A binder for this site on a GNAT family acetyltransferase from Robinsoniella faces a mixed surface. Nonpolar side chains on the strands lie beside acids and lysines, so covering the former means finding room or partners for nearby charges.

The target's sequence is: MIDKKDIVNLNFLKKEACTGSYQGMRYKIELVGKVLIVSIWAGPYCSDVTPDEKKQFKEFEASDQSLDQVVDWLNEEYKNQEETWKQVTY

The starting binder is a nanobody: EVQLLESGGGEVQPGGSLRLSCAASGFTIRNNAMSWYRQAPGKQREWVSTIWSIGVPDYAESVKGRFTISRDNAKNTLYLQMSSLRAEDTAVYYCAKSKSYYGLRYSTDPAYWGQGTLVTVKP

The predicted pose of the binder on its target:
Amino acid sequence: MIDKKDIVNLNFLKKEACTGSYQGMRYKIELVGKVLIVSIWAGPYCSDVTPDEKKQFKEFEASDQSLDQVVDWLNEEYKNQEETWKQVTY
Amino acid sequence: EVQLLESGGGEVQPGGSLRLSCAASGFTIRNNAMSWYRQAPGKQREWVSTIWSIGVPDYAESVKGRFTISRDNAKNTLYLQMSSLRAEDTAVYYCAKSKSYYGLRYSTDPAYWGQGTLVTVKP
Repeated sequence: MIDKKDIVNLNFLKKEACTGSYQGMRYKIELVGKVLIVSIWAGPYCSDVTPDEKKQFKEFEASDQSLDQVVDWLNEEYKNQEETWKQVTY
Repeated sequence: EVQLLESGGGEVQPGGSLRLSCAASGFTIRNNAMSWYRQAPGKQREWVSTIWSIGVPDYAESVKGRFTISRDNAKNTLYLQMSSLRAEDTAVYYCAKSKSYYGLRYSTDPAYWGQGTLVTVKP
């Protein structure tokens, strides 16, 4: 599963987005104003070449506590849509 | 099919108050970040405020403490409560929605715009 240690802190996010992947699920975490915008999509391609309609989005109020909630949500969506992620080929 | 219709503009004395409304159709405002922008004569359109889909508001520094963004999801309507108005607040105010979930924020990102409503604060 995705671990909190794999996710950057808020200070990093003030400068640039964090992207990553976990077993076919790609994700992006971005701080925009006072919110974290988190997106997930099926890989292997990066966010820039993946249309928004192929992504799921979730907003969190920006705080150190919210990063824990982001990790929980990423892991929940991995489990909830596991068949989608398993079908990604590299 | 996205339509935004602003209303509530008018003339007001310095220190006065107005409430702007934006009736939205073609989408549900609850699921979208919604923003107000304004454009004074001869100036570029500038960001005023955003309310995120989770209900968190954000404001330009120049209006913080004086303006309050809100929405009524049941009426699919966005509001801007303006108080302590000043001459520099004179502008056409626009309601806006980003064309993508991600795009709308502090800049002039591509968006659906209303026709605008004029706010004039008398000198």

Every structure and binding effect described here is computed, not measured. Numbering runs sequentially along each chain rather than following an antibody scheme. Each variant makes substitutions in the incumbent, the best binder so far.

With Trp52→Asn/Ile54→Arg/Ser100→Met, the binder is predicted to hold the target more loosely. In the incumbent's CDR2 loop, Trp52 covers target Val32, Val35, Ile37 and Glu59, while Ile54 lies along target Glu59 to Glu61. The variant has no reliable placement; lost nonpolar packing is a plausible cause.

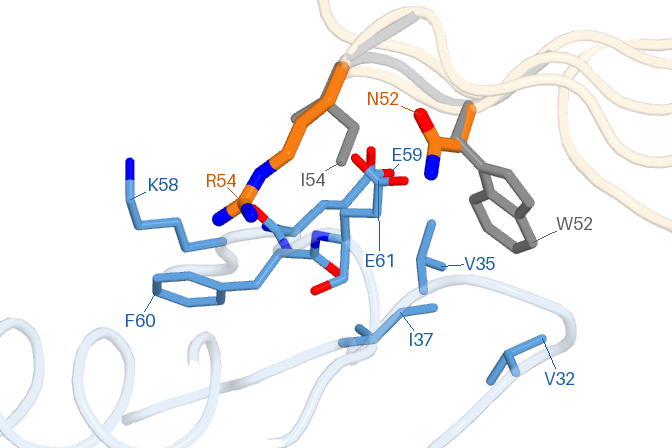
Ile54→Arg and Trp52→Asn are overlaid on the earlier pose near target Val35, Ile37 and Glu59, with old side chains gray, new ones orange and target residues blue. The close-ups each come from a single predicted structure, whose polar contacts are dashed; some don't hold up in repeat predictions, and the text doesn't count them.

In this model, Asp58→Glu/Ser100→Thr/Tyr102→Arg appears to improve binding. In CDR3, Arg102 turns simple packing against target Glu30 into a salt bridge. In CDR2, the longer Glu58 rests against target Gly33 and Lys34, which aspartate only grazes, and hydrogen-bonds to that lysine's backbone. These gains may outweigh the hydrogen bonds lost from binder positions 100 and 101 to target Asp52 and Glu59. All three substitutions carry forward.

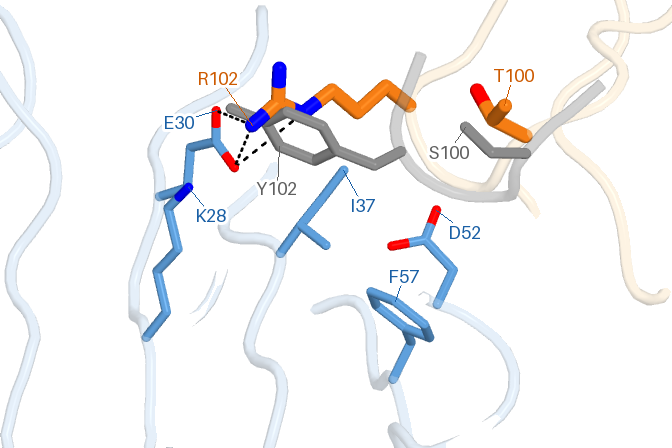
Tyr102→Arg and Ser100→Thr appear with target Glu30 and Asp52.

Predicted binding after Ser53→Asp/Tyr101→Phe/Tyr106→Arg is worse than the incumbent's. Asp53 replaces a side-chain hydrogen bond to target Glu59 with a nearby negative charge, probably a repulsive one. Phe101 keeps target Phe57 but loses Ile37 and Asp52, and Arg106 gives up packing against target Val32 and Gly33.

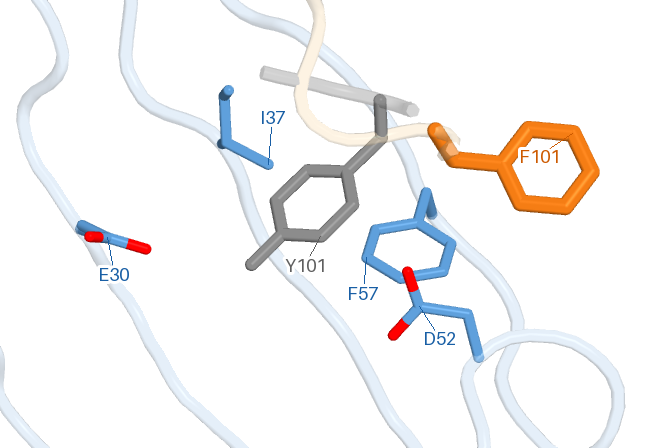
Tyr101→Phe is shown beside target Ile37, Asp52 and Phe57.

Carrying Tyr101→Val/Arg102→His/Tyr106→Thr, the nanobody is expected to be a weaker binder. The small Val101 keeps only target Ile37, His102 trades the salt bridge with target Glu30 for a hydrogen bond, and Thr106 makes no lasting contact. CDR3 seems to lose both reach and charge pairing.

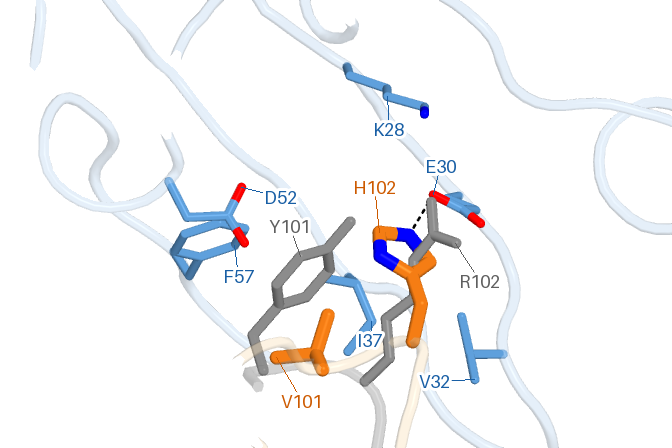
Tyr101→Val and Arg102→His appear with target Glu30, Ile37 and Phe57.

As a result of Ile54→Leu/Val56→Leu/Tyr101→Arg, computed affinity falls sharply. The incumbent's Ile54 and Val56 both lie against target Val35 and Glu61. Leucine branches farther from the backbone and may fit differently, while Arg101 would bring charge to target Ile37 and Phe57. No dependable complex emerges to distinguish these explanations.

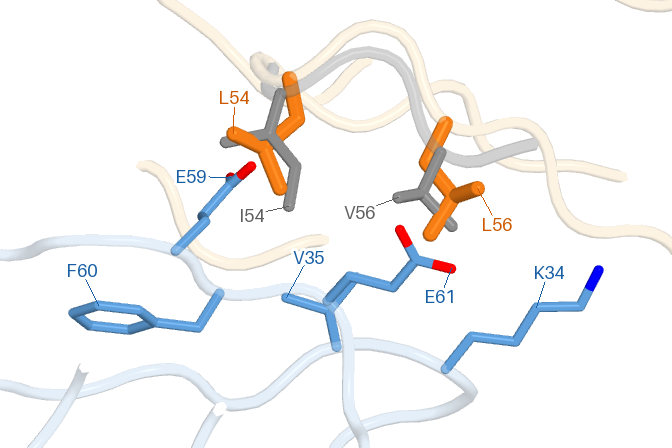
Ile54→Leu and Val56→Leu are drawn with target Val35, Phe60 and Glu61.

Once Ile54→Tyr/Val56→Leu/Arg102→Phe is introduced, the modelled hold on the target is far looser. The binder's position is uncertain, but larger side chains at 54 and 56 could crowd the strands, and phenylalanine cannot form arginine's salt bridge with target Glu30.

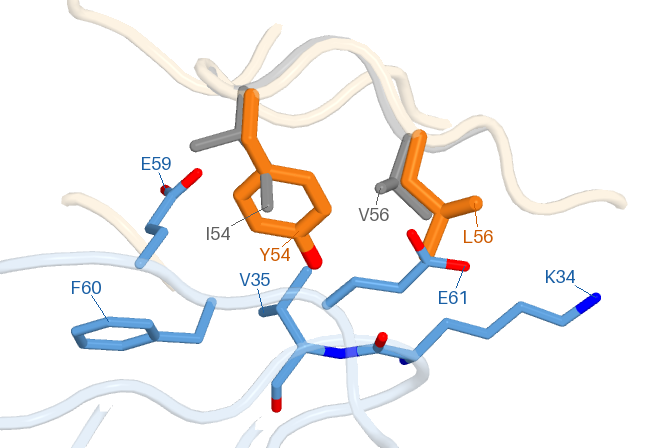
Ile54→Tyr and Val56→Leu are overlaid on the earlier pose near target Lys34, Val35 and Glu61.

In this model, Trp52→Asn/Ile54→Tyr/Glu58→His leaves the nanobody much worse at binding. It alters three CDR2 contacts together, including the broad indole ring over target Val32, Val35 and Ile37. Small, polar asparagine is unlikely to replace that cover, though there is no trustworthy structure to check.

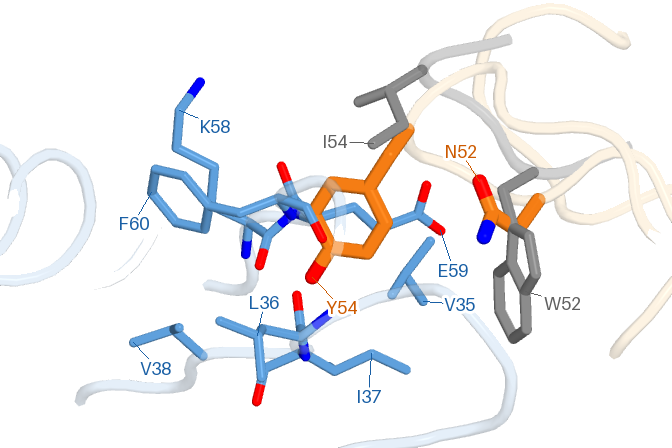
Ile54→Tyr and Trp52→Asn are superimposed on the earlier pose beside target Val35, Ile37 and Glu59.

Predicted binding after Ala33→Pro/Tyr106→Leu/Ser107→Gly is far better than the incumbent's. Direct contacts do not explain this: Pro33 in CDR1 only brushes target Glu59, Leu106 touches target Val32 and Gly33 less than tyrosine does, and position 107 still has no steady partner. Elsewhere, binder Thr100 and Tyr101 gain hydrogen bonds to target Asp52 and Glu59, respectively, and Arg102 moves its salt bridge from target Glu30 to Asp52. Rigid proline and flexible glycine may help the loops settle differently. This variant becomes the incumbent.

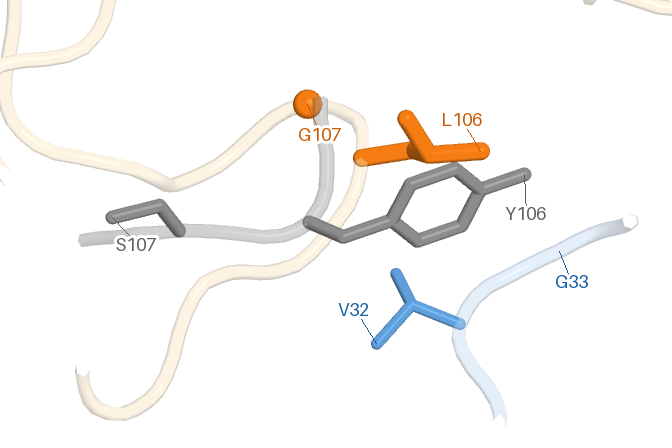
Tyr106→Leu and Ser107→Gly appear with target Val32 and Gly33.

Carrying Ser53→Lys/Arg102→Asn/Leu104→Met, the nanobody is expected to bind about as well as the incumbent. Lys53 loses serine's side-chain hydrogen bond to target Glu59 but keeps the backbone one. Asn102 exchanges the salt bridge for hydrogen bonds to target Lys28 and Ser47, and Met104 gains packing against target Ile37. Gains and losses may cancel, and the incumbent stays.

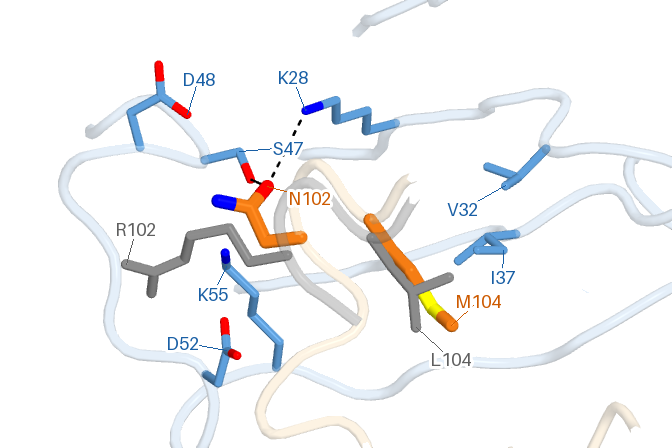
Arg102→Asn and Leu104→Met are shown with target Lys28, Ile37, Ser47 and Asp52.

With Trp52→Ile/Thr100→His/Arg102→Tyr, computed affinity drops steeply. The incumbent's Thr100 and Arg102 both engage target Asp52, so these substitutions plausibly disturb that polar anchor while shrinking the nonpolar cover from binder position 52. The new contacts cannot be assigned with confidence.

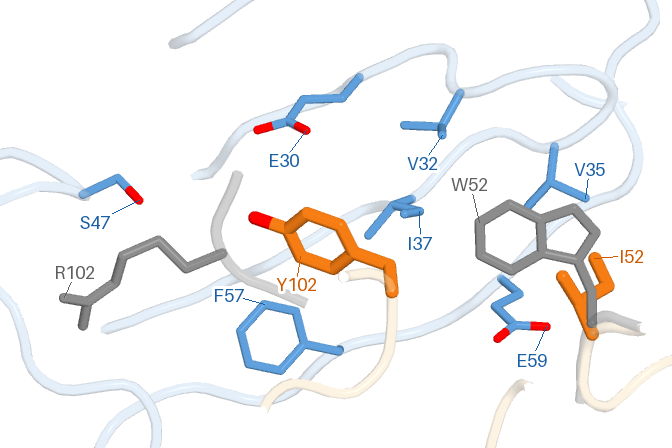
Arg102→Tyr and Trp52→Ile are overlaid on the earlier pose near target Glu30, Val35 and Ile37.

Given Trp52→Tyr/Tyr101→Met/Arg105→Tyr, the binder is predicted to attach far more loosely. The incumbent's Arg105 only skims target Val32, so suspicion falls on replacing Trp52 and Tyr101, whose rings both meet target Ile37 and Glu59. Without a credible bound structure, this remains an inference.

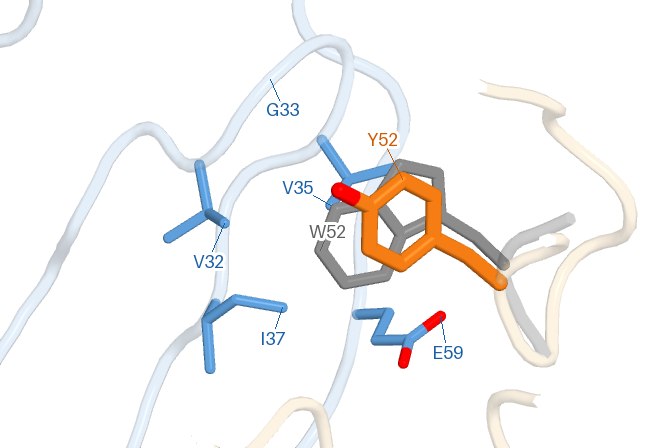
Trp52→Tyr is drawn with target Val32, Val35, Ile37 and Glu59.

In this model, Pro33→Leu/Val56→Tyr/Leu104→Arg appears to weaken binding greatly. Of the replaced residues, only Val56 packs closely, against target Lys34, Val35 and Glu61. Tyrosine may be too bulky there, or losing proline may reshape CDR1; the variant's placement is too uncertain to tell.

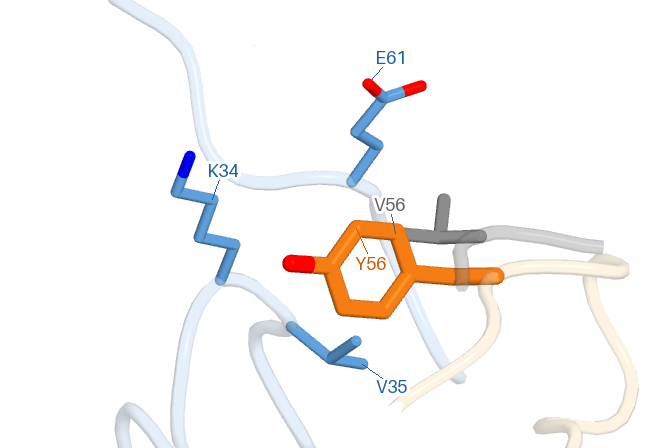
Val56→Tyr appears beside target Lys34, Val35 and Glu61.

Predicted binding after Trp52→Lys/Glu58→Met/Arg102→Lys is far worse than the incumbent's. No convincing complex forms. Lys52 would put charge over the target's nonpolar patch, and methionine lacks the carboxylate suited to bonding with the backbone of target Lys34.

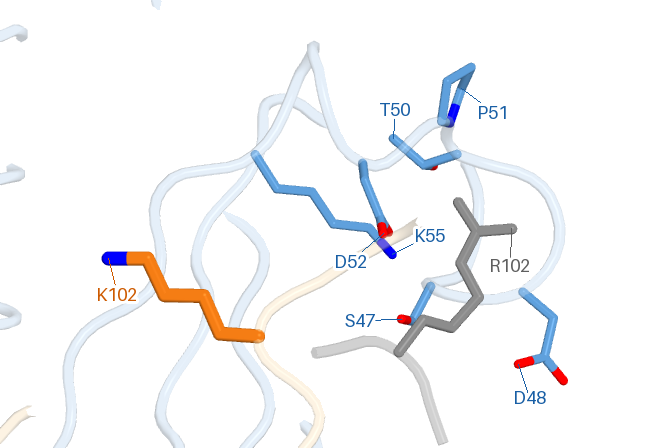
Arg102→Lys is overlaid on the earlier pose near target Thr50, Asp52 and Lys55.

Carrying Trp52→Met/Ser53→Glu/Thr100→Lys, the nanobody is expected to be a much weaker binder. Met52 keeps target Val35 and Glu59 but loses Val32 and Ile37, and binder position 53 again sets an acid beside target Glu59. Lys100 loses threonine's hydrogen bond to target Asp52 and forms a salt bridge with the target's own Glu53. Neither that bridge nor new backbone hydrogen bonds elsewhere seem to compensate.

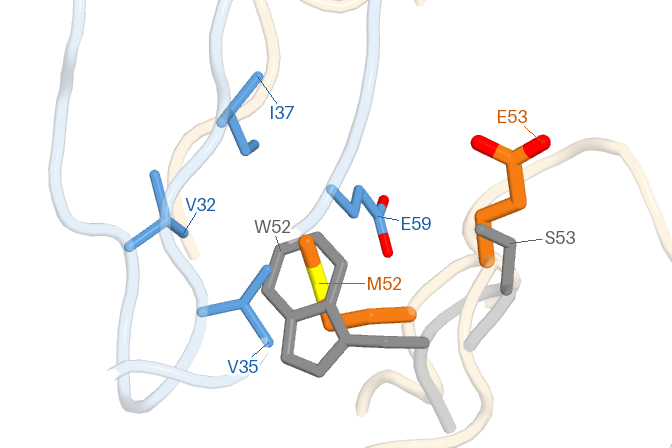
Trp52→Met and Ser53→Glu are shown with target Val32, Val35, Ile37 and Glu59.

As a result of Glu58→Asp/Tyr101→Val/Arg102→Lys, computed affinity decreases greatly. Asp58 retains the hydrogen bond to target Lys34 but not the packing, and Val101 keeps only target Phe57. Lys102 leaves target Thr50 and Asp52 for Phe57, while binder Thr100 also loses its bond to that aspartate. Conserving charge does not ensure conserved contacts.

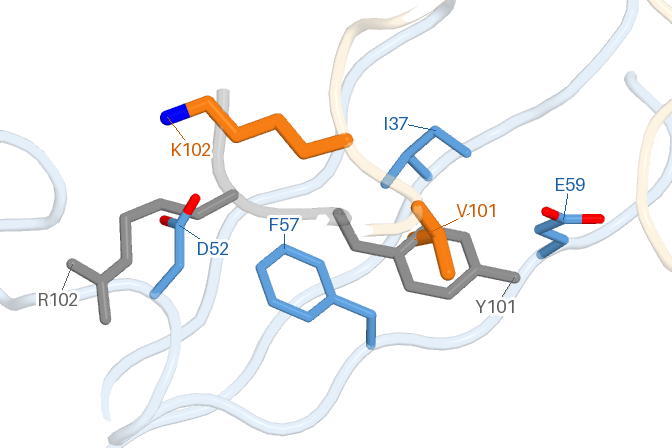
Arg102→Lys and Tyr101→Val appear near target Asp52 and Phe57, with the old binder laid onto the new pose.

With Trp52→Ile/Ser53→His/Tyr101→Val, the binder is predicted to hold the target much more loosely. All three original residues contact target Glu59, and both rings cover target Ile37. Removing them together probably dismantles the centre of the interface, although the variant cannot be reliably positioned.

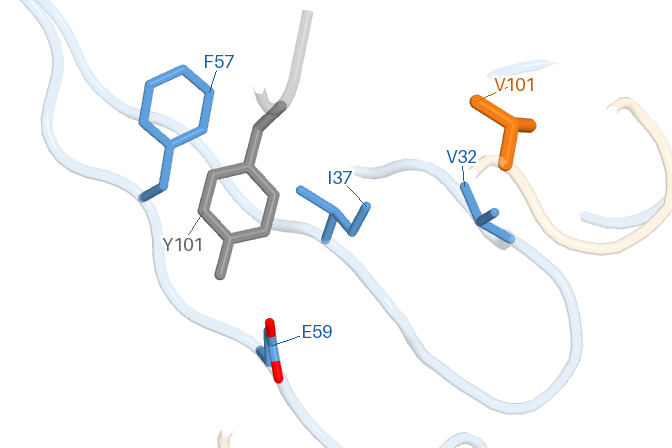
Tyr101→Val is superimposed on the earlier pose beside target Ile37, Phe57 and Glu59.

The best design overall carries Ala33→Pro/Asp58→Glu/Ser100→Thr/Tyr102→Arg/Tyr106→Leu/Ser107→Gly. It is predicted to bind far better than the starting nanobody, with moderate confidence in the modelled interface.

Its sequence is: EVQLLESGGGEVQPGGSLRLSCAASGFTIRNNPMSWYRQAPGKQREWVSTIWSIGVPEYAESVKGRFTISRDNAKNTLYLQMSSLRAEDTAVYYCAKSKTYRGLRLGTDPAYWGQGTLVTVKP

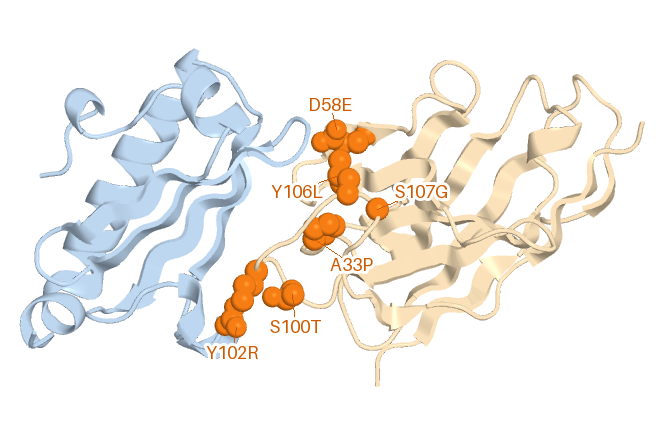
The whole final complex shows the target in pale blue and the binder in pale orange, with side chains that differ from the start as orange spheres.

The predictions favor a binder with aromatic Trp52 and Tyr101 over the target's patch of Val32, Val35, Ile37 and Phe57, and compact, branched Ile54 and Val56 along the strands. Around this core, they favor hydrogen bonds from binder Ser53 and Tyr101 to target Glu59, the reach of Glu58 toward target Lys34, and Thr100 and Arg102 as partners for target Asp52. Binder position 102 has some latitude, since asparagine is tolerated in one combination. Binder Pro33, Leu106 and Gly107 are favored as a set, perhaps for loop shape.

Because no substitution is tested alone, the warnings are also inferences: the predictions argue against replacing either core aromatic, adding bulk at binder positions 54 and 56, or placing an acid at binder position 53 beside target Glu59.